The binder covers a mostly helical surface of the flagellar protein FlaF from Hyphomicrobiales, where a tryptophan and several aliphatic side chains lie among charged residues, most of them acidic.

The target sequence is: MYQNRYEEIVESSSKTERENEGLALDRSIEMMEKAQETGMASPEAIEAQFFINRLWMFFLEDLSSPTNALPEQIRADVISIGIWILREVEQIRQGQSADFLGVIEVSRAIREGLR

The starting binder is this nanobody: EVQLVESGGGLVQPGGSLRLSCAASGRTGGLLAMAWYRQAPGKGRELVAGILLGVRTKYADSVKGRFTISRDNAKNTLYLQMNSLRPEDTAVYYCAAQSVSYASSFGYAPENMHYWGQGTLVTVSS

Co-folded model of the target and the binder:
């Protein structure tokens, strides 16, 4: 009884973390899509930029942790993509990139890979 | 640095099939997208199919339902399965890849691709 419950708790906690990461990606996509409607100078676009920056800073810290459960090659690949996302969002903030469309498509691909 | 080498082109009759392969080597972990392009005589280079992060696919309307793009991440190899081939599919087919390292918008315009293979000729003729 306790052994199965303990393993169930550990497995459930890990599953909840993956679900929360997926929901956070979904929210980032929704915010970027809203920003595309309201305009790149809008408060919604500024909010999206900050949310995505904080989200990917958290993801990169977790992916760099020695306790992260993902295989090393997958972690390195997602880290590289995360760095790209942060660079692109910075380009948007500086007015060097015109829109969120590329970040949206990449975020969707990452979201699909989490399933 | 990434190098792309295509193979699998050749002569095939209308209605036939071919499978193209593109072996990627070098620092392939930083690839955002891979794609197949083709260039028919006297025409510009056009997208045939693309795959983003090994997951999201896109096809030119002229090949939907006949061609399938896929990527084997373990082998770093991109495939194009071409079925129900037609004479208008005759072209040099190119493999291309877009790197995450360059600060640019994502897209399948040829100028967004950072690495190109040498091309492989596909001829569909009786």
């Amino acid at each position: 009884m306790y052994q199965n419950r303990y393993e169930e708790i550990v497995e459930s906690s890990s599953k909840t973390e993956r679900e929360n990461e997926g929901l956070a990606l979904d929210r980032s996509i929704e915010m970027m899509e809203k920003a595309q409607e309201t305009g790149m100078a809008s408060p919604e676009a500024i909010e999206a930029q900050f949310f995505i920056n904080r989200l990917w800073m958290f993801f990169l810290e977790d992916l760099s942790s020695p306790t992260n459960a993902l295989p090393e090659q997958i972690r390195a690949d997602v880290i590289s993509i995360g760095i790209w996302i942060l660079r692109e969002v910075e380009q948007i903030r500086q007015g060097q990139s015109a829109d969120f469309l590329g970040v949206i498509e990449v975020s969707r691909a990452i979201r699909e890979g989490l399933r | 640095e990434v190098q792309l080498v295509e193979s699998g082109g050749g002569l095939v009759q209308p209605g036939g099939s071919l499978r193209l392969s593109c072996a990627a080597s070098g620092r392939t972990g930083g690839l955002l997208a891979m794609a197949w392009y083709r260039q028919a005589p006297g025409k510009g280079r056009e997208l045939v199919a693309g795959i983003l992060l090994g997951v999201r696919t896109k096809y030119a309307d002229s090949v939907k339902g006949r061609f399938t793009i896929s990527r084997d991440n373990a082998k770093n190899t991109l495939y194009l399965q071409m079925n129900s081939l037609r004479p208008e599919d005759t072209a040099v087919y190119y493999c291309a890849a877009q790197s995450v390292s360059y600060a640019s918008s994502f897209g399948y315009a040829p100028e967004n691709m950072h690495y190109w293979g040498q091309g492989t000729l596909v001829t569909v003729s009786s």

Residues are numbered sequentially along each chain, not by an antibody scheme. Every structure and binding effect described here is computed, not measured. Each variant is made from the working design, the best so far.

## L52->Y and R56->N

Would the variant with L52->Y and R56->N bind less well than the starting design? Yes, it is predicted to bind far less well.

In CDR2, L52 rests against the target's E105, V106 and A109, while R56 forms salt bridges with target E105 and E112, despite the like charge of target R108 nearby. The variant cannot be placed reliably. Crowding by tyrosine or the lost charge could be responsible.

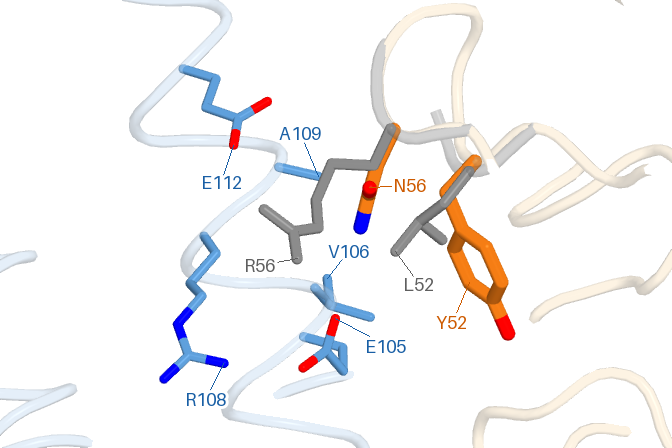
L52->Y and R56->N are overlaid on the earlier pose, with old side chains gray, new ones orange, and target E105, V106, R108, A109 and E112 blue. Here and below, any dashes link polar atoms that lie close in one sampled model; only those that persist from model to model count as bonds in the text.

## E111->S

Should E111->S be avoided? No, it boosts predicted binding and joins the working design.

Neither side chain at this CDR3 position keeps in contact with FlaF, so contacts do not explain the gain. Shedding a negative charge may ease the approach to an acidic surface.

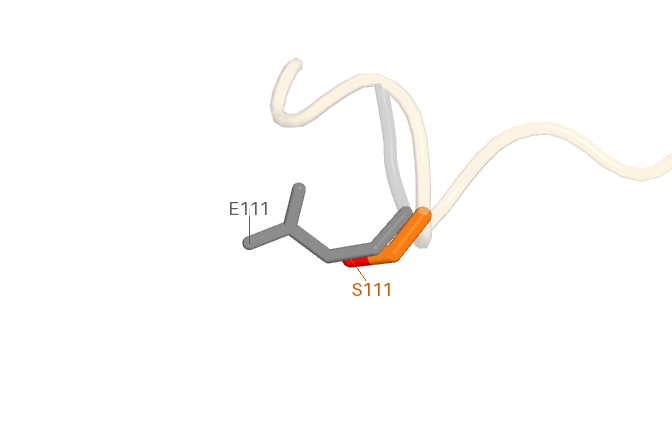
E111->S is shown, with no target residue near enough to draw.

## G29->P and Y108->W

How do G29->P and Y108->W affect the favourability of binding? It goes up in the prediction, and both swaps are kept.

In CDR1, G29 grazes target D77, whereas proline grazes target S80. Binder position 108 makes no lasting contact either way. Elsewhere, a backbone hydrogen bond to target W84 passes from the binder's A103 to S104, and binder S105 gains hydrogen bonds to target E88 and S97. The loops seem to settle differently, though neither swap can be credited alone.

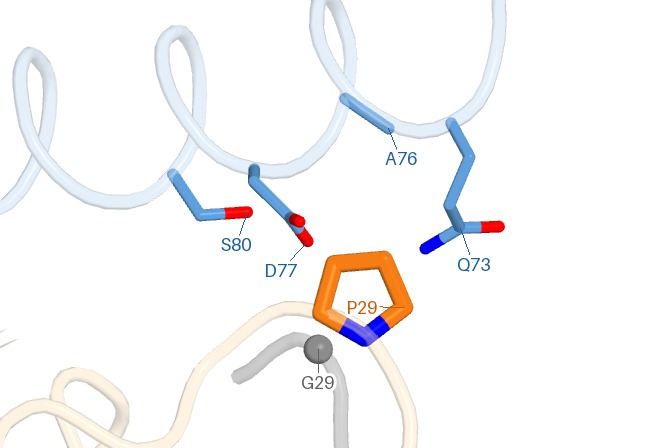
G29->P is shown with target Q73, A76, D77 and S80.

## S101->A

Would S101->A compromise the binder's hold? Yes, the modelled hold weakens severely.

Binder S101 only brushes target R87, yet the alanine variant finds no dependable pose. So light a contact hardly explains this; perhaps the hydroxyl helps shape CDR3.

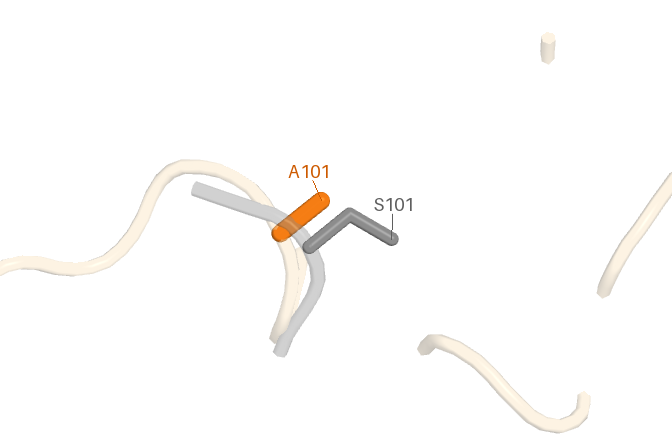
S101->A is shown, with no target residue in drawing range.

## L32->S

Does L32->S affect binding? It seems to: predicted binding weakens sharply.

In the working design, L32 of CDR1 lies against the target's W84 and V106. With serine, the binder's placement becomes uncertain. A small polar side chain probably cannot cover this hydrophobic patch.

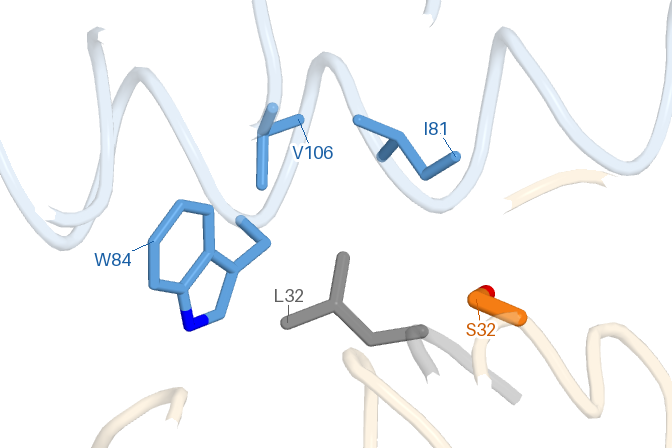
L32->S is shown with target I81, W84 and V106.

## L32->Y and S105->R

Do L32->Y and S105->R favour or disfavour binding? Together they strongly disfavour it in the prediction.

They replace the leucine touching target W84 and V106 and the serine bonded to target E88 and S97, and no trustworthy pose emerges. Either new side chain may be too bulky for its site.

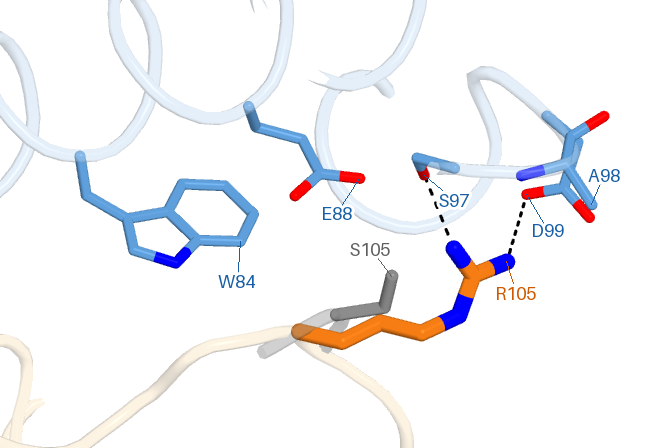
S105->R is shown with target W84, E88, S97, A98 and D99.

## S104->R

Would the S104->R variant bind less well than the working design? Yes, its computed binding is much poorer.

Binder S104 has a backbone hydrogen bond with target W84. Such a bond could in principle survive a new side chain, but this variant has no clear position on FlaF. Arginine may not fit the loop shape that the bond requires.

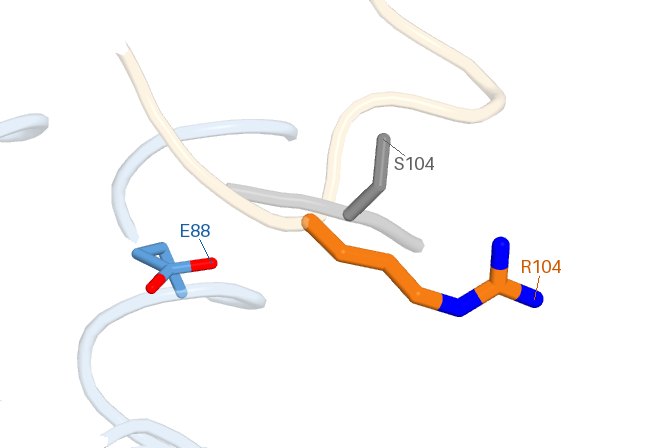
S104->R is overlaid on the earlier pose beside target E88.

## L53->Q and S105->R

Should the pairing of L53->Q and S105->R be avoided? Yes, predicted binding drops steeply.

Binder L53 nestles against target I81 and A109, a nonpolar spot that probably suits glutamine poorly, and S105 again gives up its hydrogen-bonding hydroxyl. The resulting pose is unreliable. Since both variants containing S105->R fare badly, the loss cannot be pinned on glutamine.

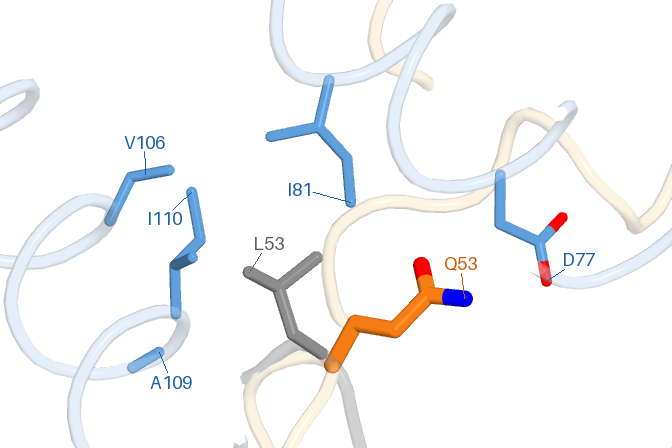
L53->Q is overlaid on the earlier pose among target D77, I81, V106, A109 and I110.

## L52->V and S105->L

What happens to the favourability of binding with L52->V and S105->L? It is predicted to fall a long way.

The variant has no settled placement. Valine may be too short to reach target V106 and A109 as L52 does, while a leucine side chain cannot reproduce the serine's hydrogen bonds to target E88 and S97. Either could matter.

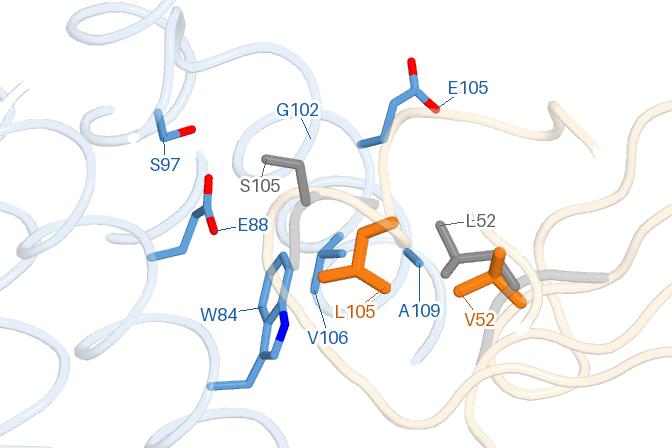
L52->V and S105->L are overlaid on the earlier pose, with target residues including E88, S97, V106 and A109.

## V100->Y and Y102->W

Would V100->Y and Y102->W loosen the binder's hold? Yes, the expected hold is far weaker.

In CDR3, V100 sits against target S80 and W84, and Y102 skims that same tryptophan. Enlarging both leaves no convincing pose, which suggests limited room around target W84.

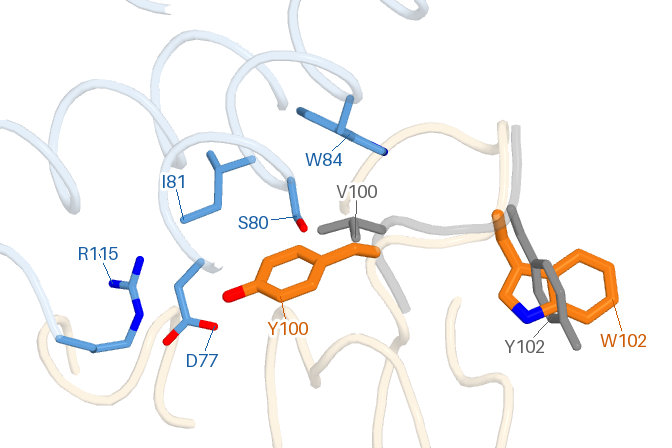
V100->Y and Y102->W are shown with target D77, S80, I81, W84 and R115.

## W108->Y and A109->D

Do the binder swaps W108->Y and A109->D change binding? They appear to: modelled binding weakens greatly.

Neither position touches FlaF steadily, before or after. However, binder S105 loses its bonds to target E88 and S97, and the backbone bond to target W84 returns from binder S104 to A103. This undoes the shift that accompanied Y108->W, hinting that tryptophan supports the CDR3 arrangement, although the new negative charge could also contribute.

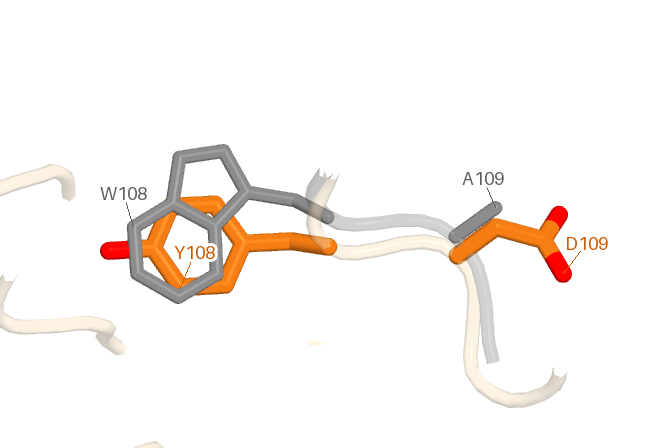
W108->Y and A109->D are shown, with no target residue close enough to include.

## K58->Y

Does K58->Y favour or disfavour binding? It is predicted to favour binding, and it enters the working design.

Lysine at this CDR2 position has no steady partner on FlaF, whereas tyrosine hydrogen-bonds to target E105. A rigid ring may present its donor more reliably than a flexible lysine does, even though lysine has the complementary charge.

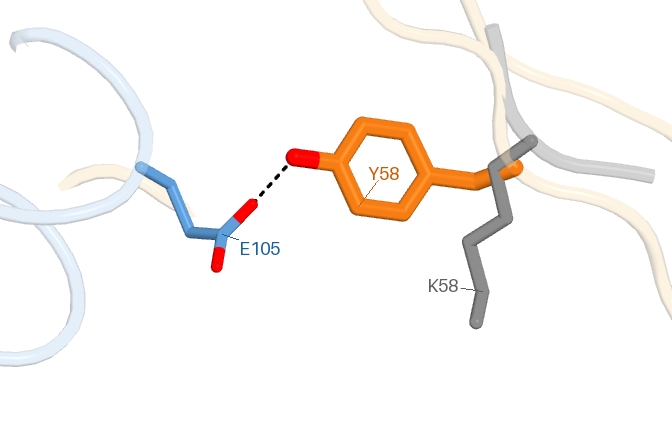
K58->Y is shown with target E105.

## T28->I and N112->S

Would the variant with T28->I and N112->S bind less well than the working design? No, it is expected to bind better, and both swaps carry forward.

Neither binder position has a lasting target contact in either form, but R27 in CDR1 now leans against target Q73. The benefit is probably indirect and cannot be assigned to one swap.

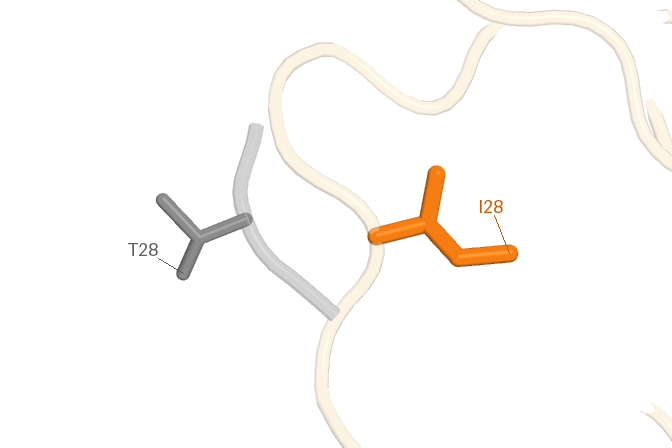
T28->I is shown with the old binder overlaid on the new pose and no target residue near enough to draw.

## L31->K and F106->K

Should L31->K with F106->K be avoided? Yes, computed binding drops heavily.

Binder L31 has only glancing contact with target I81, but F106 lies across target W84, G102, E105 and V106. With the lysines, no reliable pose is found. Putting a charge on this largely nonpolar patch is a plausible cause, despite the acids nearby, though the swaps are not tested separately.

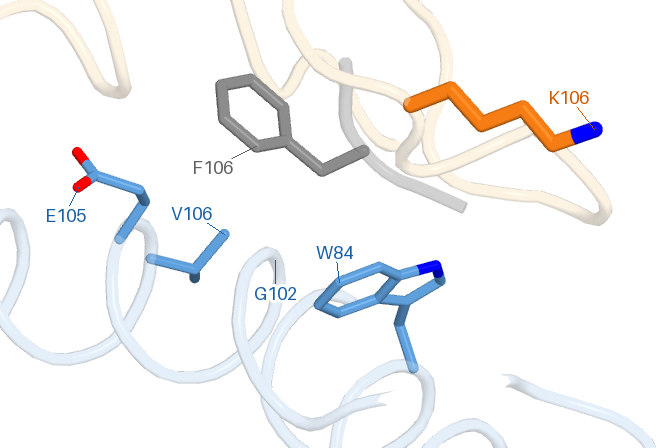
F106->K is overlaid on the earlier pose with target W84, G102, E105 and V106.

## Y58->K

How does Y58->K affect the favourability of binding? It goes down in the prediction, so tyrosine stays.

Restoring lysine removes both the hydrogen bond and the close packing between Y58 and target E105. Binder R56 also loses its salt bridge to that glutamate, and a new hydrogen bond to it from binder W108 apparently does not compensate.

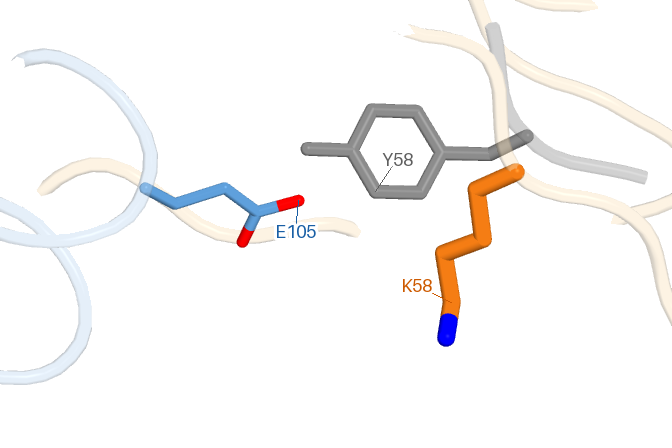
Y58->K is shown with target E105.

## What FlaF wants from a binder

The best design carries T28->I, G29->P, K58->Y, Y108->W, E111->S and N112->S. It is predicted to bind far better than the start, with moderate confidence in its interface.

Its sequence is: EVQLVESGGGLVQPGGSLRLSCAASGRIPGLLAMAWYRQAPGKGRELVAGILLGVRTYYADSVKGRFTISRDNAKNTLYLQMNSLRPEDTAVYYCAAQSVSYASSFGWAPSSMHYWGQGTLVTVSS

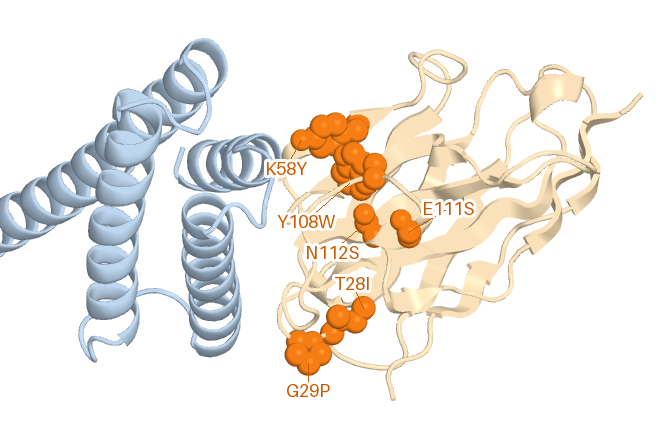
The final complex shows the target in pale blue, the binder in pale orange and the changed side chains as orange spheres.

The predictions favour hydrophobic cover over the target's I81, W84, V106 and A109, supplied by binder leucines at 32, 52 and 53, a compact V100 and an aromatic F106. Of these, only L32 is tested alone.

Around that core, they favour partners for the target's acids: binder R27 for D77, R56 for E105 and E112, Y58 for E105, and S105 for E88. In CDR3 they also prefer serine at 101, 104 and 111, and possibly tryptophan at 108, so even residues with little direct contact deserve care.

They argue against putting polar or charged side chains into the hydrophobic core, resizing its residues, or replacing the binder's small S104 and S105 with bulky ones.